Fitting a minibinder to a type III secretion system chaperone

A tyrosine sits on a loop of the type III secretion system chaperone from Lampropedia aestuarii, offering a binder both an aromatic face and a hydroxyl. Nearby run strands that mix nonpolar, acidic and basic side chains. All structures and changes in binding described here come from a computer model's assessment of predicted interfaces, not from measurement.

Target sequence: MSADQLLQEASQKLGCTLAFNYAGVASLRVDAEHQIDLEKQEGSNNLLIIGVIGALPAKQSAMYLTELLAANLFGVQTQGFQPALDPVRQELLLWQSFSDTENVAEFVQRLEILAQLLEHWKQRLAAQPGAQMPAASTALAQAASELRIESMLRV

Starting minibinder: MRVEPEVSKRIGLRELRKGPEALRRYLDEFVEAYGGAEALERLADRVLEAQDRAVASGYSAEELEKAEELVERINEEARRIKEARRAA

Computed backbone of the complex, before any changes:
Amino acid sequence: MSADQLLQEASQKLGCTLAFNYAGVASLRVDAEHQIDLEKQEGSNNLLIIGVIGALPAKQSAMYLTELLAANLFGVQTQGFQPALDPVRQELLLWQSFSDTENVAEFVQRLEILAQLLEHWKQRLAAQPGAQMPAASTALAQAASELRIESMLRV
Amino acid sequence: MRVEPEVSKRIGLRELRKGPEALRRYLDEFVEAYGGAEALERLADRVLEAQDRAVASGYSAEELEKAEELVERINEEARRIKEARRAA
Repeated sequence: MSADQLLQEASQKLGCTLAFNYAGVASLRVDAEHQIDLEKQEGSNNLLIIGVIGALPAKQSAMYLTELLAANLFGVQTQGFQPALDPVRQELLLWQSFSDTENVAEFVQRLEILAQLLEHWKQRLAAQPGAQMPAASTALAQAASELRIESMLRV
Repeated sequence: MRVEPEVSKRIGLRELRKGPEALRRYLDEFVEAYGGAEALERLADRVLEAQDRAVASGYSAEELEKAEELVERINEEARRIKEARRAA
């Protein structure tokens, strides 16, 4: 079963419409909080399941990163999801390649597990000494909302 | 578990890898979801801020060049939208 067919079947179980865009990516939000991206792997039926923990803190991140690396030892505490850093965006991710594309129930379970892991690691990130929300992220979201209003008024 | 599709605010780099047409379509979706050309300019600013932090961490010139290309493509699309508004 292809990754496209997997998403079509998963859409029915999840009660929404999930489809890959022209770049082979489907982005979704879980429980109004967790950002998850699905990406087709070139040359196979596999897909990547990618969850966003959050921005890497500008200061004093070594303790958190050490804890995250330790949790990933043989995948025991990350349940097969692997931590990674996107160096361009400075964002912490958990990701997995999913190859059992004939098993829609397992795919949905992987999304549930990822959402639980994201909640856990976001809470641990927020609890770090010196952790803070990036001011740019908040300002960007507010500015985007304000710009939408201004666009509507230009007529 | 409640699942909703959305247009990612952090993305653009993987669309860049797929080529300019994929990136343009993503940016069109982003504009539709979040507002006009100014929203794209804010997205580019966020990528530039992330790039500055990555430089301080010693990431390769190739990785940084990809971030710069993404910013150029985002701003290019923002300019196209502004030009289309003036022509209308």

The binder begins with a short strand paired to a target strand around Arg29, while its first two helices reach toward the target's Asp37, Glu39 and Tyr22. Each mutant is compared with the working design, the best one so far.

Changing glutamate 4 to tyrosine, in the binder's strand, is expected to enhance affinity greatly. Glu4 holds the target's Arg29 only through backbone hydrogen bonding. Tyr4 keeps that pairing and also packs against the arginine. An aromatic ring suits this long, flat-ended side chain, which may explain the gain, although the pose also shifts. The swap enters the working design.

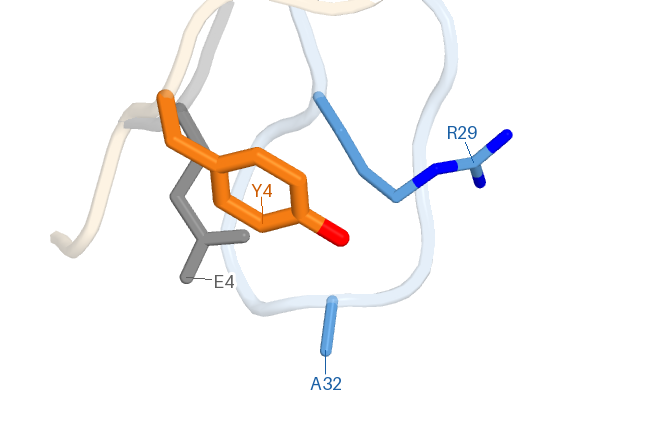
Glutamate 4 to tyrosine beside the target's Arg29 and Ala32, with the old side chain gray, the new one orange and target residues blue. Only one of the repeated predictions is pictured each time, with dashes for its possible hydrogen bonds; the text goes by what most predictions agree on, which may be fewer bonds.

With glycine 12 to alanine, in the first helix, predicted affinity increases. Gly12 only grazes the target's Val88 and Arg89, and Ala12 makes no steady contact, so the benefit is probably indirect: alanine favors a helix more than glycine does. In the shifted pose, the binder's Lys9 forms a salt bridge with the target's Glu91, and its Arg10 gains one with Glu39. This swap is also kept.

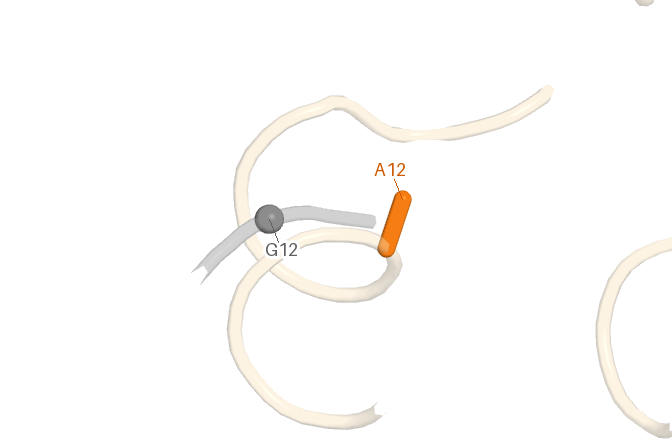
Glycine 12 to alanine, with the old binder laid onto the new pose and no target residue near enough to draw.

Lysine 9 to glycine together with isoleucine 11 to methionine gives a much poorer predicted binder. Both lie in the first helix. Gly9 gives up the bridge to the target's Glu91, while Met11 keeps isoleucine's packing on Val25 but loses that on Asp37. Glycine may also loosen the helix, but the two swaps cannot be judged separately.

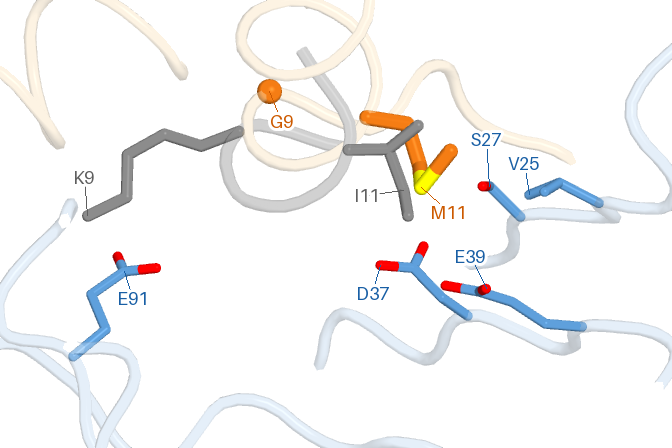
Lysine 9 to glycine and isoleucine 11 to methionine, with the target's Val25, Ser27, Asp37, Glu39 and Glu91.

Tyrosine 59 to phenylalanine, in a binder loop, is expected to reduce affinity sharply. Tyr59 packs on the target's Ala55, Leu56 and Gln90 and hydrogen-bonds to the backbone of the latter two. Phe59 has no lasting contact, and the pose shifts. The hydroxyl seems to anchor the ring in this arrangement.

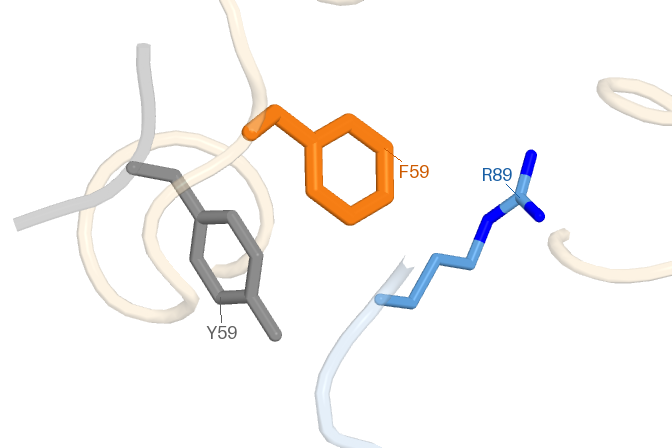
Tyrosine 59 to phenylalanine near the target's Arg89, with the old binder laid onto the new pose.

Predicted affinity decreases steeply with alanine 22 to glutamate, in the second helix. The alanine just brushes the target's Tyr22, and the mutant cannot be placed reliably on the target. A larger, charged side chain may fit badly here, but so faint a contact explains little.

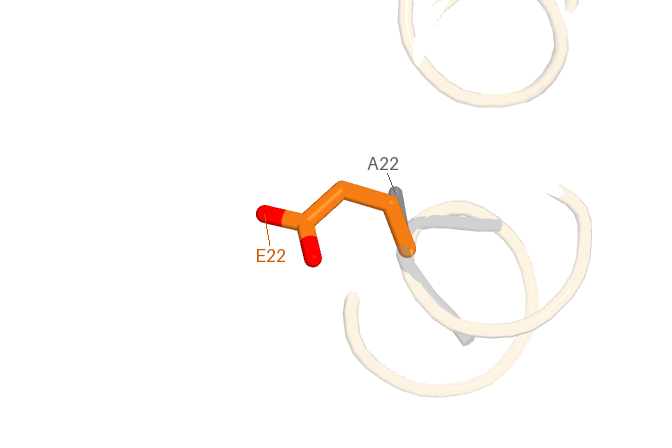
Alanine 22 to glutamate, laid onto the earlier pose, with no target residue within drawing range.

Tyrosine 34 to serine, further along that helix, makes a far poorer predicted binder. Tyr34 hydrogen-bonds to the backbone of the target's Ala19, whereas the mutant's position is uncertain. Serine also has a hydroxyl, but probably lacks the reach and the supporting bulk of the ring.

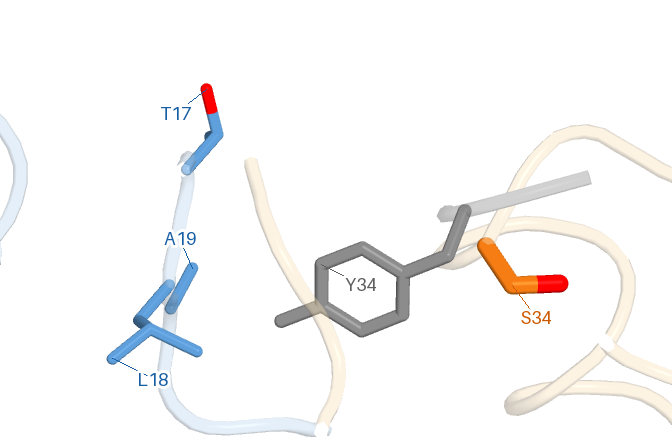
Tyrosine 34 to serine, laid onto the earlier pose beside the target's Thr17, Leu18 and Ala19.

For lysine 9 to leucine, predicted affinity decreases greatly. Leucine cannot reproduce the salt bridge to the target's Glu91, and no convincing complex emerges. Since leucine forms helices well, the trouble may lie in putting a nonpolar group in polar surroundings.

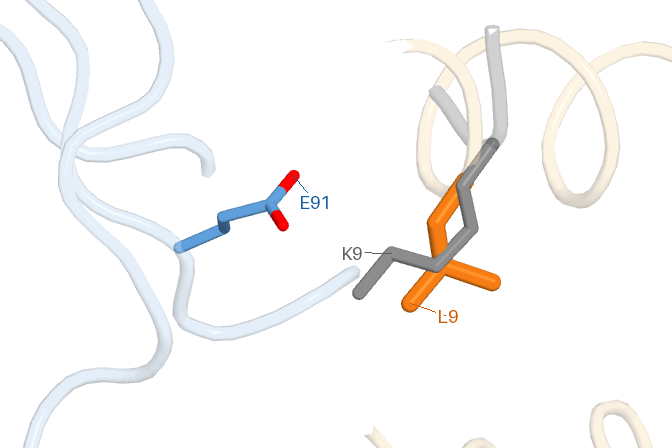
Lysine 9 to leucine, laid onto the earlier pose near the target's Glu91.

Arginine 10 to alanine, in the first helix, is expected to reduce affinity severely. Arg10 bridges to the target's Asp37 and Glu39 and packs on Ile50, though it lies near the like-charged Arg89. The mutant adopts a different pose, with Ala10 against Val25 and Asp37 and its backbone bonded to Glu39. These contacts apparently cannot replace a positive charge at the acidic pair.

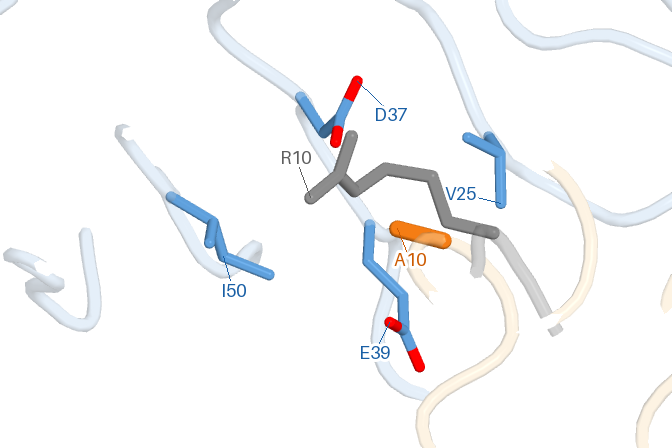
Arginine 10 to alanine with the target's Val25, Asp37, Glu39 and Ile50, the old binder laid onto the new pose.

Proline 5 to methionine, in the strand, yields a much poorer predicted binder. Pro5 rests on the target's Cys16 and Leu18, and its replacement leaves the docking unresolved. Both residues are nonpolar, so proline's compact shape or its restraint on the backbone is likely what counts.

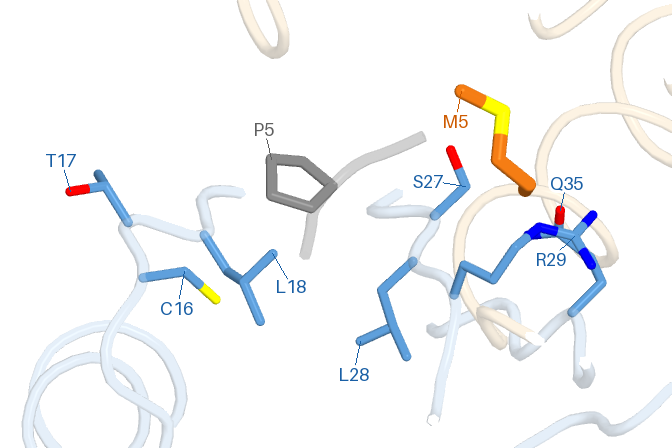
Proline 5 to methionine, laid onto the earlier pose among the target's Cys16, Leu18, Ser27, Leu28 and Arg29.

When serine 8 to isoleucine is paired with glutamate 15 to lysine, predicted affinity decreases heavily. Ser8, in the loop after the strand, packs on the target's Gln35 and hydrogen-bonds to Asp37. Glu15, in the first helix, hydrogen-bonds to the target's Tyr22. Isoleucine has no hydroxyl and lysine reverses the charge, so either could account for the lack of a dependable pose.

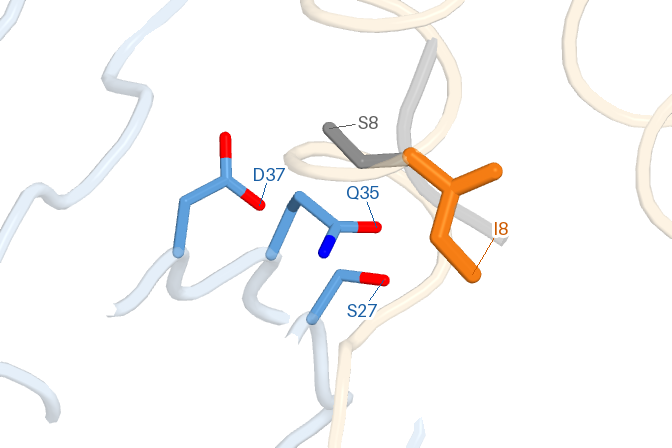
Serine 8 to isoleucine, laid onto the earlier pose with the target's Ser27, Gln35 and Asp37.

Arginine 25 to glutamate, in the second helix, is expected to reduce affinity greatly. Arg25 lies against the target's Tyr22, and the mutant finds no well-defined placement. Glutamate is shorter and negative, and is presumably a worse partner for an electron-rich ring.

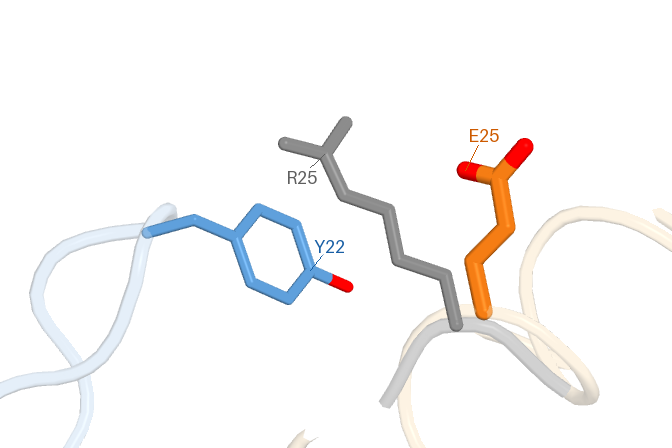
Arginine 25 to glutamate, laid onto the earlier pose next to the target's Tyr22.

Glutamate 6 to valine combined with lysine 82 to phenylalanine produces a far better predicted binder. Just past the strand, Val6 gives up glutamate's salt bridge to the target's Arg29 but keeps backbone pairing with Ser27 and packs across Ser27, Leu28 and Arg29. In the fourth helix, Lys82 has no steady contact and Phe82 only skims the target's Gly15 and Cys16. As the pose shifts, the binder's Arg17 meets the target's Leu147, and the bridge from Lys9 to Glu91 disappears. Added nonpolar packing may help, but neither swap can take sole credit. Both join the working design.

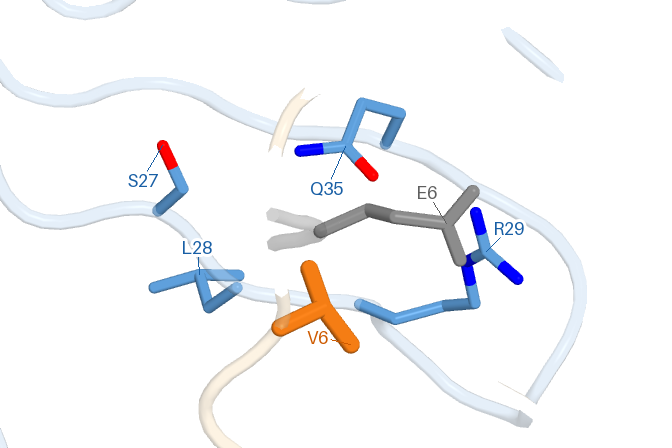
Glutamate 6 to valine with the target's Ser27, Leu28, Arg29 and Gln35, the old binder laid onto the new pose.

With lysine 9 to tyrosine, predicted affinity decreases sharply. Lys9 now makes only a glancing contact with the target's Arg89, yet the mutant cannot be positioned with confidence. The Glu91 bridge therefore cannot be the whole reason this position prefers lysine, and the contacts supply no other.

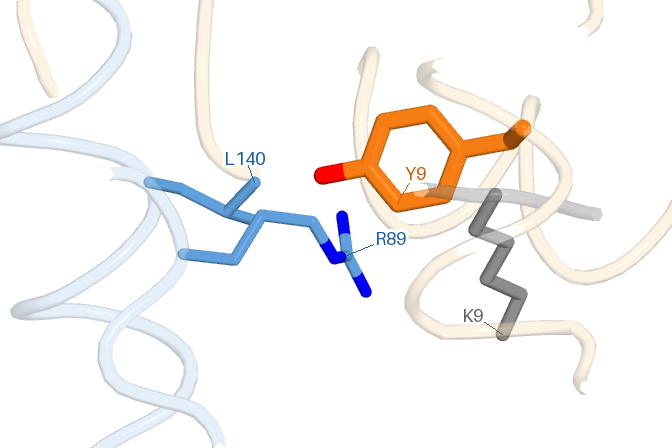
Lysine 9 to tyrosine, laid onto the earlier pose near the target's Arg89 and Leu140.

Valine 6 to glutamate along with tyrosine 26 to tryptophan gives a much poorer predicted binder. The first swap returns a charge to the spot over the target's Ser27, Leu28 and Arg29. The second enlarges a ring in the second helix that packs on the target's Tyr22. No trustworthy pose results. Earlier designs dock with Glu6, which casts suspicion on the tryptophan without isolating it.

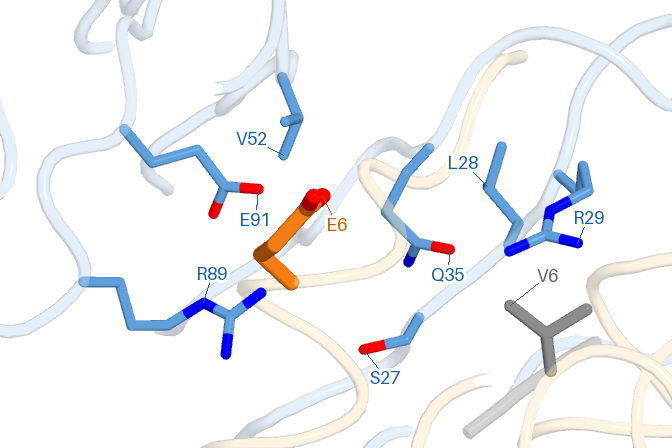
Valine 6 to glutamate, laid onto the earlier pose with target residues including Ser27, Leu28, Arg29 and Gln35.

Valine 6 to alanine leaves predicted affinity about the same. Ala6 retains backbone pairing with the target's Ser27 and packing on Leu28 and Arg29, and the binder's Pro5 regains contact with the target's Cys16. Valine's extra bulk thus appears dispensable. The working design keeps Val6.

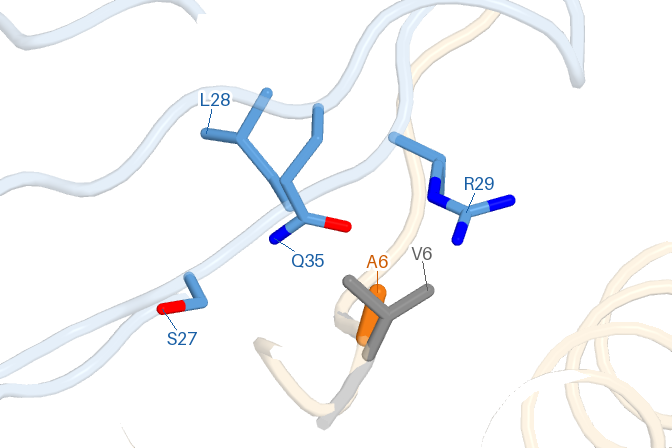
Valine 6 to alanine beside the target's Ser27, Leu28, Arg29 and Gln35.

The best design overall carries Tyr4, Val6, Ala12 and Phe82. It is a far better predicted binder than the start, with a confidently modelled interface.

Final minibinder: MRVYPVVSKRIALRELRKGPEALRRYLDEFVEAYGGAEALERLADRVLEAQDRAVASGYSAEELEKAEELVERINEEARRIFEARRAA

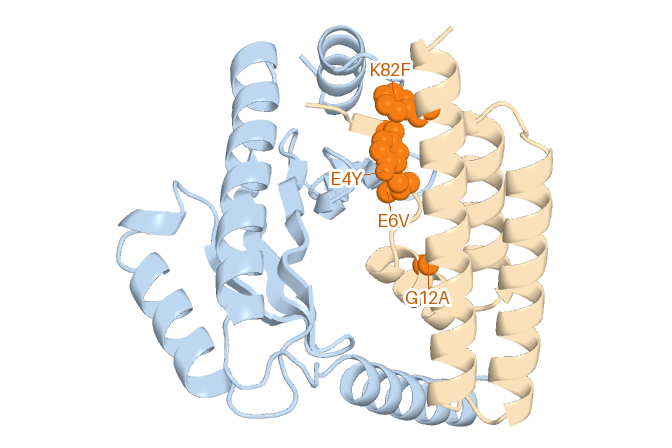
The whole final complex, with the target pale blue, the binder pale orange and side chains that differ from the start as orange spheres.

The predictions favor a binder strand paired with the target from Ser27 to Asp31, carrying tyrosine at position 4 against Arg29, proline at 5 against Leu18, and a small nonpolar side chain at 6. In the first helix they favor lysine at 9, alanine over glycine at 12, and arginine at 10 facing the target's Asp37 and Glu39. Around the target's Tyr22, they favor a small residue at binder position 22 and arginine at 25. The binder's Ser8, Ile11, Glu15 and Tyr26 also make contacts, but are tested only in paired swaps. Tyrosine is preferred at 34 and 59, though that evidence comes from an earlier pose, and Tyr59 finally rests on the target's Leu147 and Arg148. The changes to avoid are removing the charge at 9 or 10, placing acids at 22 or 25, and trading the compact proline or those tyrosines for side chains that lack their shape or hydrogen-bonding reach.